The target is a hydrolase from Eubacteriales, with this sequence: MDYKIIAVDFDGTLCFSDWPELGEPNTRLIQYLQAQQAAGNKIILWTCRAGDALSSALDWCVEQGLCFDAINDNLPEIVELYGNNSRKITCDIYIDDRNMLPEAVC

The starting binder is a nanobody (VHH), numbered sequentially along its chain: QVQLVESGGGLVQAGGSLRLSCAASGFTFSDYNMAWFRRAPGKEREFVAAILAVPDYTFYTDSVKGRFTISRDHAKNTVSLQMNSLRPEDTAVYYCAAVPNYISPLFREFYGYWGQGTRVTVSA

A model of the two together, with the target as the first chain:
């Protein structure tokens, strides 16, 4: 693919939420993602939220001016390319407040 | 050439229904968020309803929730607005609009593609 795929979490990443309350926006990250979309890259919302909680997060993001190319799912072209739709999404970058790089395990 | 052509406007009594339709051409329909805006006499265009390309998700201004339903037909490249329980304050010119799927449909200033409008008049 001639573009990058970025998966981004909501709670603690896009929104400094304190469940069940929404919180302050991560303005630098939102601006970064908007610039990535303007450059032709794709954004997947990759969140544990479901049902009404997911709807609330989506409403919040759209009100911040941020829309997504997929929600908790692979892009259609990735599914076509591999002939299946794995539960783990294909992306180039994960942005999540809950992560550890492999080399950090000492 | 991008074209958005609205139809279905007219005169209706309060409590009645109308269905607006917008035929879209000149772009890949599935790559766009679609919206309806309206302009009442003496006012600026205001958001009415939108439908996202991803996911298939809808937004409504508070005054039309429960009365209006936005839908899209990918086979016909149309977006529709079913307007039920119409009120005199719904009287306006209704505009179909489109933005790329990565742009929020809620903000009027981001829209580059507009239809010419269809007039809806709701009499008391």
């Amino acid at each position: 693919m001639d573009y990058k795929i970025i998966a981004v979490d909501f709670d603690g990443t896009l929104c400094f939420s304190d469940w069940p309350e929404l919180g302050e926006p991560n303005t630098r990250l939102i601006q970064y993602l908007q610039a990535q979309q303007a450059a032709g890259n794709k954004i997947i919302l990759w969140t544990c939220r479901a049902g009404d909680a997911l709807s609330s997060a989506l409403d919040w993001c759209v009100e911040q001016g941020l829309c997504f190319d997929a929600i908790n799912d692979n892009l259609p072209e990735i599914v076509e390319l591999y002939g299946n739709n794995s539960r783990k999404i294909t992306c180039d970058i994960y942005i999540d407040d809950r992560n550890m790089l492999p080399e950090a395990v000492c | 050439q991008v074209q958005l052509v609205e139809s279905g406007g007219g005169l209706v009594q309060a409590g009645g229904s109308l269905r607006l339709s917008c035929a879209a051409s000149g772009f890949t329909f599935s790559d766009y968020n679609m919206a309806w805006f309206r302009r009442a006499p003496g006012k600026e265009r205001e958001f009415v309803a939108a439908i996202l390309a991803v996911p298939d998700y809808t937004f409504y201004t508070d005054s039309v929730k429960g009365r209006f339903t936005i839908s899209r037909d990918h086979a016909k490249n149309t977006v529709s607005l079913q307007m039920n329980s119409l009120r005199p304050e719904d009287t306006a010119v209704y505009y179909c609009a489109a933005v790329p799927n990565y742009i929020s449909p809620l903000f009027r200033e981001f829209y580059g593609y507009w239809g010419q409008g269809t007039r809806v008049t709701v009499s008391a």

All structures and outcomes here are computed predictions, judged at the binding interface, and none has been measured.

Where does a variant with glutamine in place of Val54 land relative to the template, the best design so far and at this point the starting nanobody? Below it, by prediction. In the binder's CDR2 loop, Val54 rests against the target's Asp69, whereas the glutamine variant cannot be placed on the target with confidence. A longer, polar side chain may fit this spot less well than compact valine.

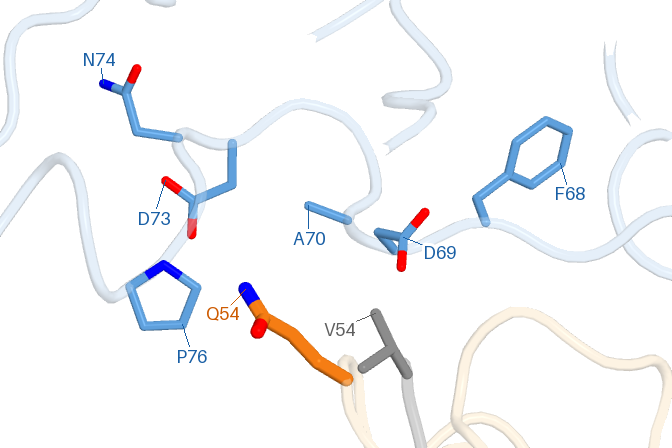
Glutamine (orange) in place of Val54 (gray), with target residues in blue, including Phe68, Asp69 and Ala70. Here and below, any dashes link polar atoms that lie close in one sampled model; the text goes by what most predictions agree on, which may be fewer bonds.

Is leucine in place of Ser104, in CDR3, worth making? Probably not; binding is predicted to fall sharply. The serine hydrogen-bonds to the backbone of the target's Val62 and sits against both Val62 and Gly65. Leucine has no hydroxyl for that bond and probably needs too much room, which may be why no reliable complex emerges.

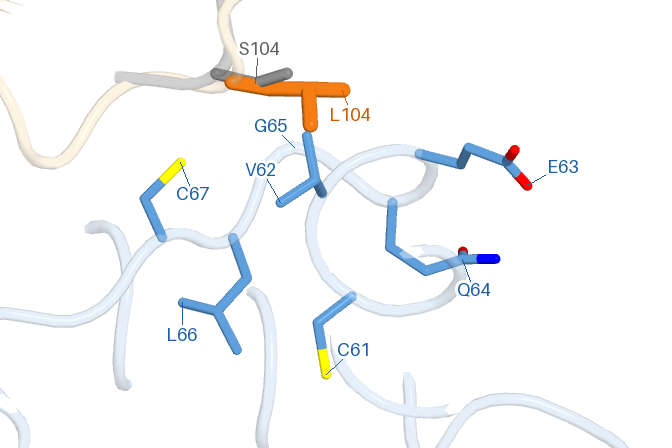
Leucine in place of Ser104, overlaid on the template's pose near the target's Val62 and Gly65.

With methionine in place of Leu52, is predicted binding stronger or weaker? Much weaker. This CDR2 leucine only grazes the target's Leu58, Val62 and Cys67, yet the variant has no dependable binding mode. Such light contacts do not explain so large a loss.

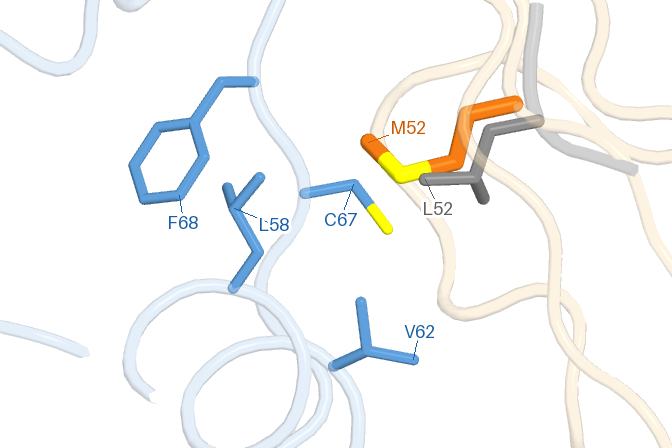
Methionine in place of Leu52, with the target's Leu58, Val62, Cys67 and Phe68.

Does a variant with phenylalanine in place of Tyr57 retain less predicted affinity than the template? Yes, it retains less. From CDR2, the tyrosine lies against Ser55 and Leu58 on a target helix and hydrogen-bonds to Asp59. Phenylalanine keeps the ring but lacks the hydroxyl, so the hydrogen bond is the likely loss, although the variant's placement is too uncertain to confirm it.

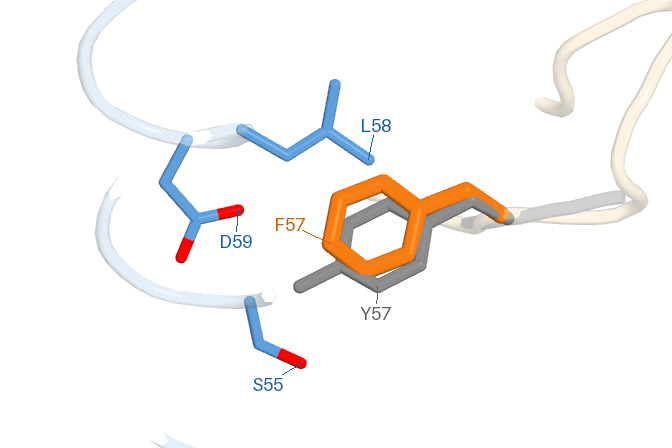
Phenylalanine in place of Tyr57, overlaid on the template's pose beside the target's Ser55, Leu58 and Asp59.

Where does glutamate in place of Asn33 leave the binder relative to the template? Far below it in the predictions, with no trustworthy docking. Asn33, in CDR1, makes only glancing contact with the target's Cys67. That says little about the cause, though a charge might be costly here if binding shields it from water.

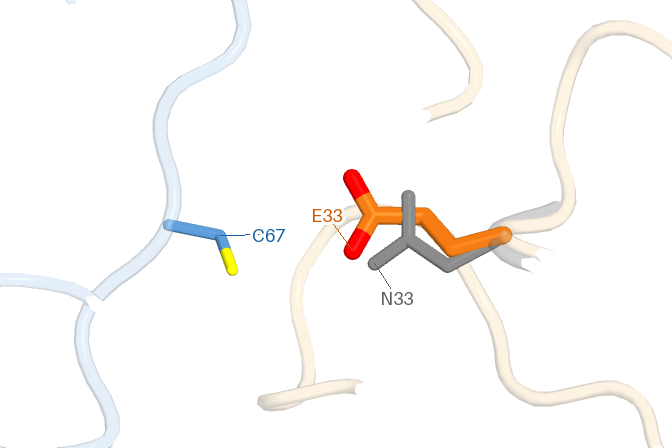
Glutamate in place of Asn33, superimposed on the template's pose near the target's Cys67.

Would valine in place of Pro105 be worthwhile? Probably not; a large drop in binding is expected. This CDR3 proline just brushes the target's Val62 and Cys67, and the valine variant finds no convincing position. Both residues are small and nonpolar, so the difference may lie in proline's ring, which restricts the backbone and could hold the loop in shape.

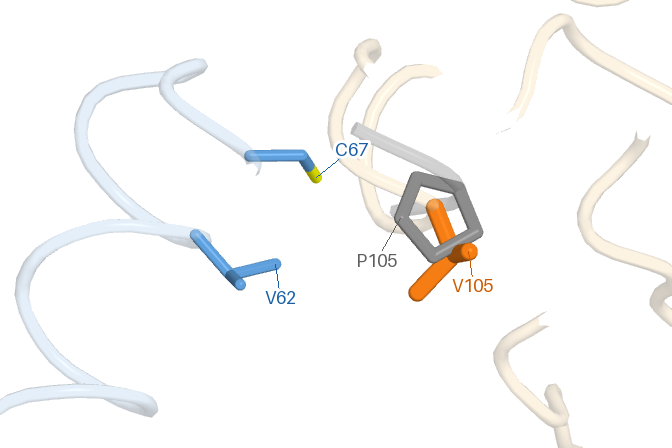
Valine in place of Pro105, overlaid on the template's pose with the target's Val62 and Cys67.

Which word fits predicted binding with glutamate in place of Pro55: stronger or weaker? Stronger, by a wide margin. The CDR2 proline sits against the target's Leu58 and Ile71, while glutamate scarcely reaches Ile71. The gains appear elsewhere: the binder's Val54 now meets the target's Ile71, and its Pro105 settles onto the target's Val62. Removing proline may let CDR2 adjust and the binder seat better, since no contact points to a role for the new charge. This variant becomes the template.

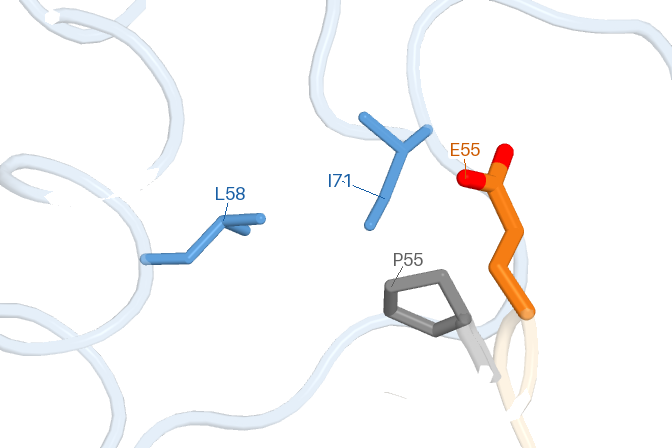
Glutamate in place of Pro55, beside the target's Leu58 and Ile71.

Does glutamate in place of Leu52 leave less predicted affinity than the new template has? Yes, far less. The leucine lies at the fringe of the target's Val62 and Cys67, and with glutamate the complex cannot be modelled reliably. Charge alone is an incomplete explanation, because nonpolar methionine also does badly. Leucine's particular shape may support the binder's own loops.

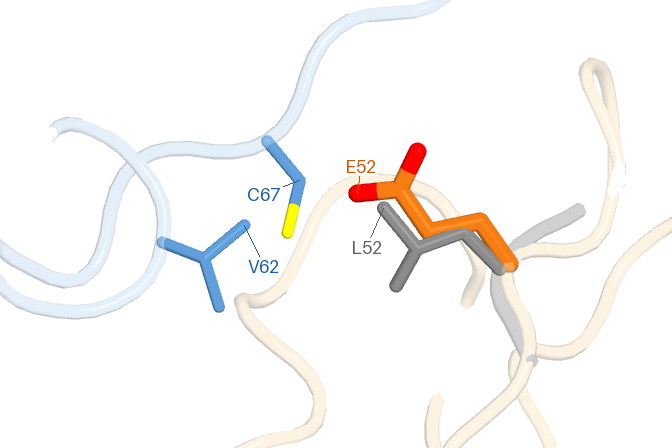
Glutamate in place of Leu52, laid onto the template's pose near the target's Val62 and Cys67.

Where does a variant with threonine in place of Pro105 rank against the template? Far below it, as computed. The proline now presses on the target's Val62, while the threonine variant has no well-defined placement. Threonine is shaped much like valine but is polar, and their shared result suggests that losing the proline ring matters more than polarity.

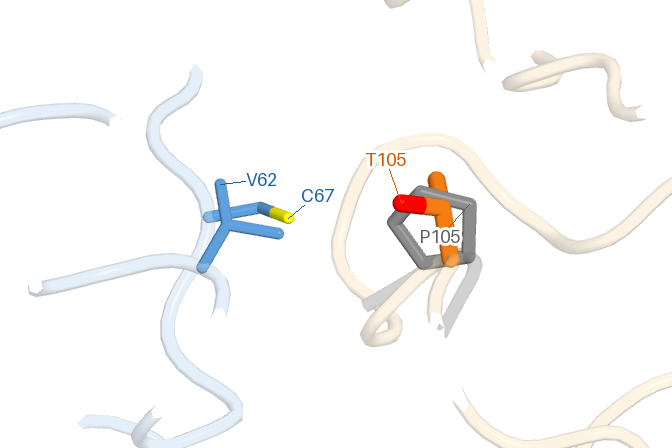
Threonine in place of Pro105, overlaid on the template's pose beside the target's Val62 and Cys67.

Is it worth putting aspartate in place of Leu106? Probably not; predicted binding falls steeply. This CDR3 leucine covers Val62 and Glu63 on the target helix, and no credible bound arrangement is found for the variant. Aspartate would remove a nonpolar contact and bring a negative charge close to the target's acidic Glu63, and both effects probably hurt.

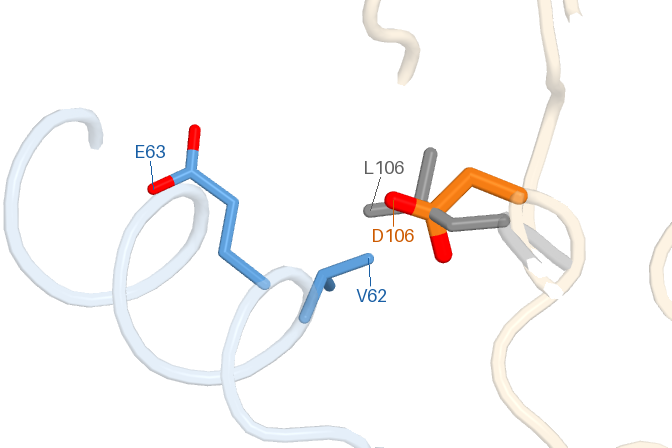
Aspartate in place of Leu106, superimposed on the template's pose with the target's Val62 and Glu63.

Now that the binder carries Glu55, does leucine in place of Ser104 make predicted binding stronger or weaker? Much weaker again. The serine still bonds to the backbone of the target's Val62 and lies against Gly65, and leucine again leaves the docking unresolved. The improvement in CDR2 apparently does nothing to relax the need for a small hydrogen-bonding residue here.

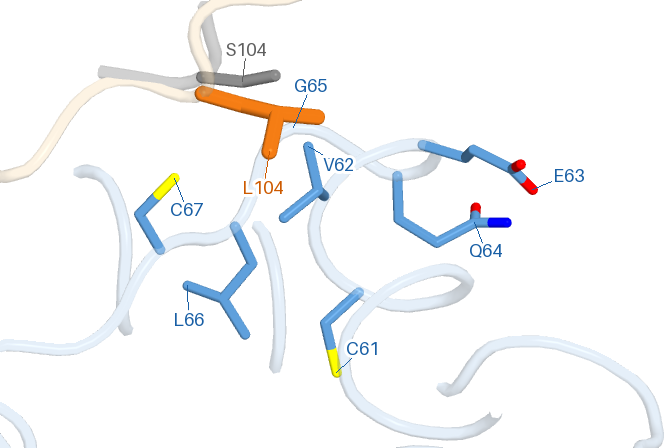
Leucine in place of Ser104, overlaid on the Glu55 template's pose near the target's Val62 and Gly65.

Does a variant with valine in place of Asn101 hold less predicted affinity than the template? Yes, much less. In the template, this CDR3 asparagine hydrogen-bonds to Asp69 in a target loop. Valine makes only faint contact with the target's Cys67 and Asp69. An amide can donate a hydrogen bond to a carboxylate and a hydrocarbon side chain cannot, so leaving Asp69 without that partner is the likely cost.

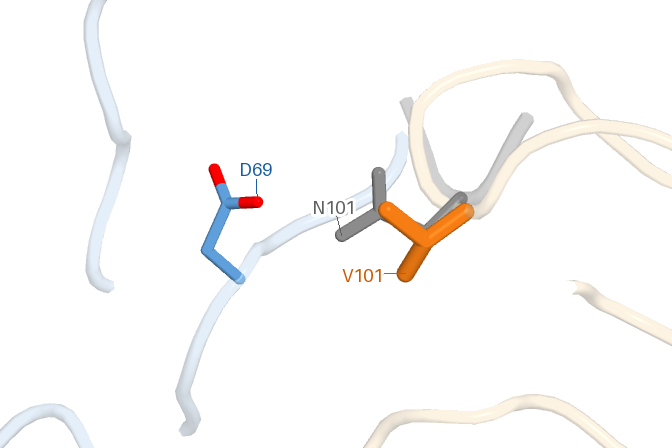
Valine in place of Asn101, next to the target's Asp69.

Where does proline in place of Phe59 put the binder relative to the template? Below it, according to the prediction. The CDR2 phenylalanine leans on the target's Val62, whereas proline loses that contact and only skims the target's Asp59. Proline is probably too short to engage the helix well, and it may also strain the binder's backbone.

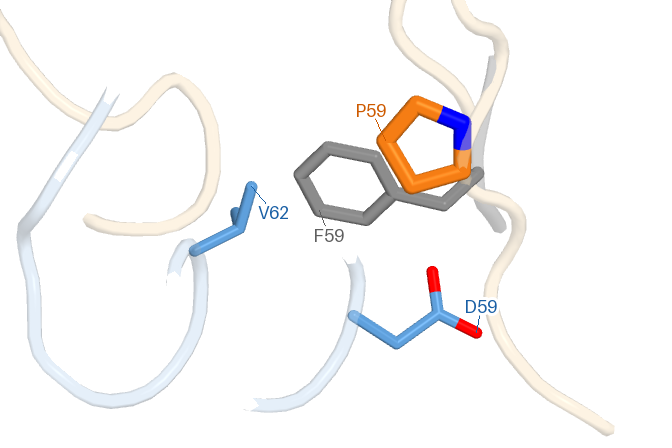
Proline in place of Phe59, with the target's Asp59 and Val62.

Would methionine in place of Val54 pay off? Probably not; binding is predicted to decline. In this template, valine nestles against the target loop at Asp69, Ala70 and Ile71. Methionine keeps Ile71 and reaches the target's Leu58 but gives up Asp69 and Ala70. Together with the glutamine result, this suggests that a short, branched side chain suits the loop better than a long, flexible one, whether polar or not.

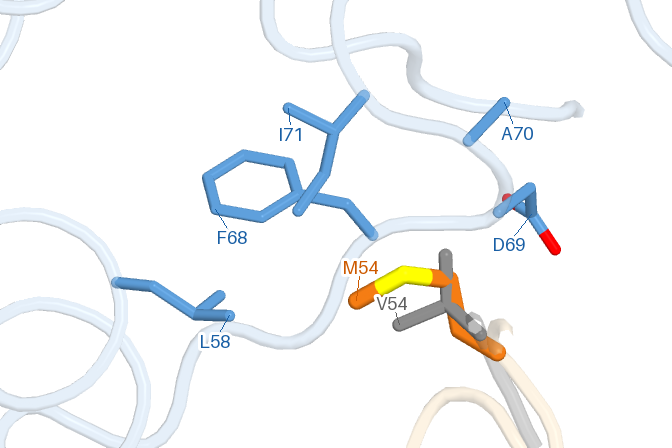
Methionine in place of Val54, among the target's Leu58, Asp69, Ala70 and Ile71.

Is modelled binding stronger or weaker with proline in place of Tyr102? Weaker. The CDR3 tyrosine lies against Gln37 and Ala38 on another target helix, and proline keeps Gln37 while trading Ala38 for Cys67. Next door, the binder's Asn101 loses its hydrogen bond to the target's Asp69 and bonds to the backbone of Phe68 instead. The cost could come from the missing aromatic ring, the rearranged neighbor or both.

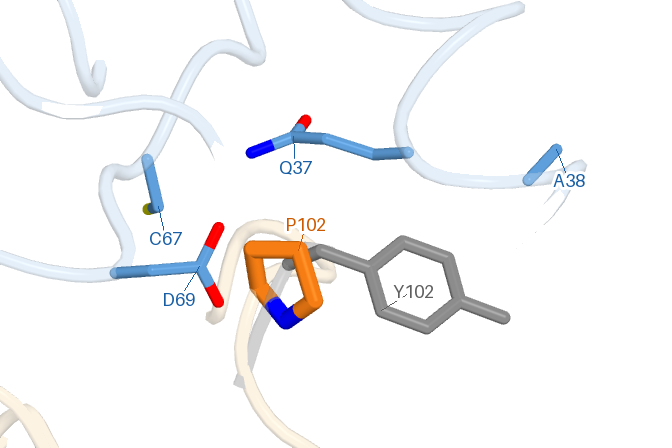
Proline in place of Tyr102, with the target's Gln37, Ala38, Cys67 and Asp69.

Does a variant with arginine in place of Tyr102 keep less affinity than the template? Yes, it is predicted to keep less. Of the tyrosine's target partners, arginine retains Gln37 and loses Ala38. Two very different replacements thus give up the same contact, which suggests that a broad, flat ring covers this patch better.

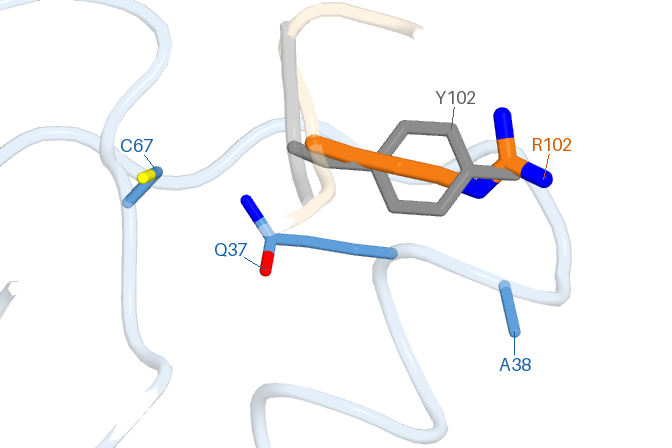
Arginine in place of Tyr102, near the target's Gln37, Ala38 and Cys67.

Where does a variant with tryptophan in place of Pro105 stand against the template? Far below it in predicted binding. Proline fits against the target's Val62, but the tryptophan variant cannot be docked with any certainty. Its bulk may crowd the interface, although the smaller valine and threonine also fare badly, so loss of proline's backbone constraint remains the simplest shared explanation.

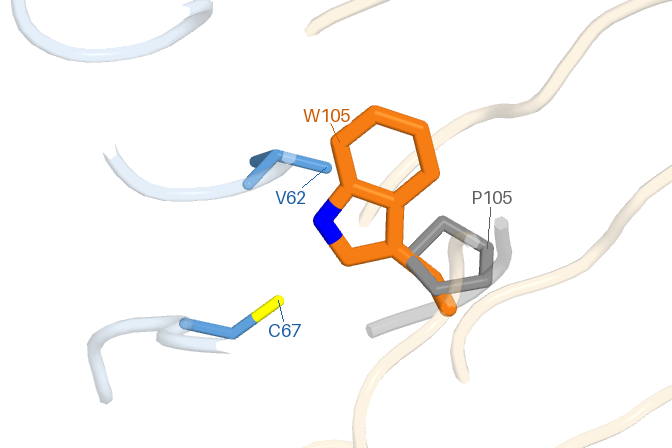
Tryptophan in place of Pro105, laid onto the template's pose beside the target's Val62 and Cys67.

Is arginine in place of Phe59 a worthwhile replacement? Probably, yes. A gain in binding is predicted. Where phenylalanine rests on the target's Val62, arginine lies along the target's Asp59 and forms salt bridges with both Asp59 and Glu63. These acids sit about one helical turn apart, so a long, positively charged side chain can reach both, which plausibly outweighs the lost nonpolar contact. The replacement is kept.

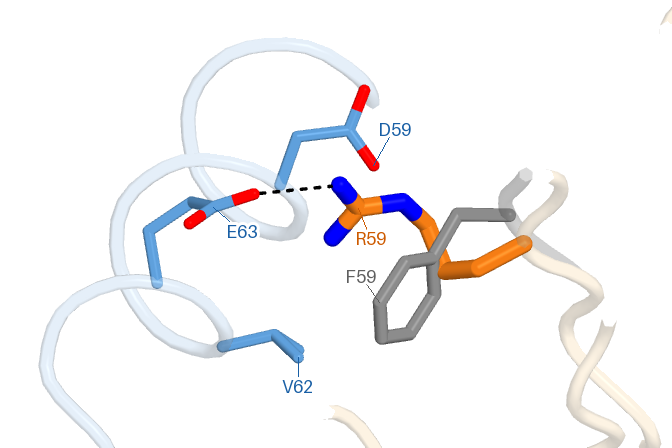
Arginine in place of Phe59, with the target's Asp59, Val62 and Glu63.

The best design overall carries glutamate in place of Pro55 and arginine in place of Phe59. It ranks far above the starting nanobody, and its interface is predicted with moderate confidence.

Its sequence is: QVQLVESGGGLVQAGGSLRLSCAASGFTFSDYNMAWFRRAPGKEREFVAAILAVEDYTRYTDSVKGRFTISRDHAKNTVSLQMNSLRPEDTAVYYCAAVPNYISPLFREFYGYWGQGTRVTVSA

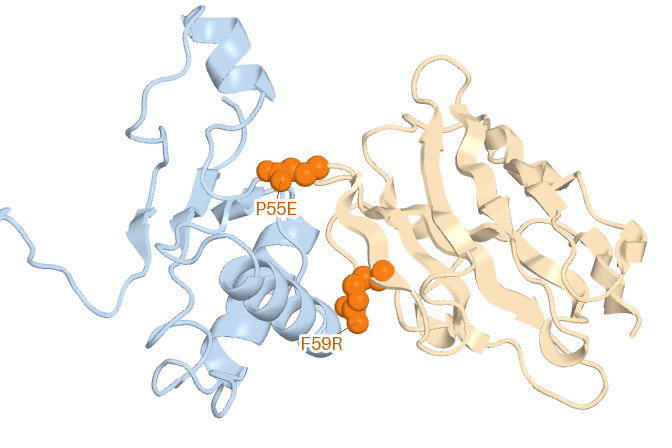
The whole final complex, with the target in pale blue, the binder in pale orange and the binder's Glu55 and Arg59 side chains as orange spheres.

Against this target, the predictions favor a binder whose CDR2 and CDR3 engage the helix running from Ser55 to Glu63 and the loop that follows it. In CDR2, they favor compact Val54 against the target's Phe68, Ala70 and Ile71, and glutamate over proline at position 55, perhaps for backbone freedom. The binder's Tyr57 offers a ring for the target's Leu58 and hydrogen bonds to Asp59 and the Ser55 backbone, while its Arg59 supplies positive charge for the target's Asp59 and Glu63.

In CDR3, the predictions favor a hydrogen-bond donor, Asn101, facing the target's Asp69, and aromatic Tyr102 over the target's Gln37 and Ala38. Around the target's Val62, they prefer small Ser104 to bond to the backbone, Pro105 for what is probably loop shape, and Leu106 for nonpolar cover.

They disfavor longer side chains at binder position 54, loss of the hydroxyl at 57, proline at 59 or 102, bulk at 104, and acidic residues at 33, 52 or 106. They also favor leaving the binder's Asn33, Leu52 and Pro105 alone: these residues have modest direct contact with the target, yet every replacement tried there brings a large predicted loss.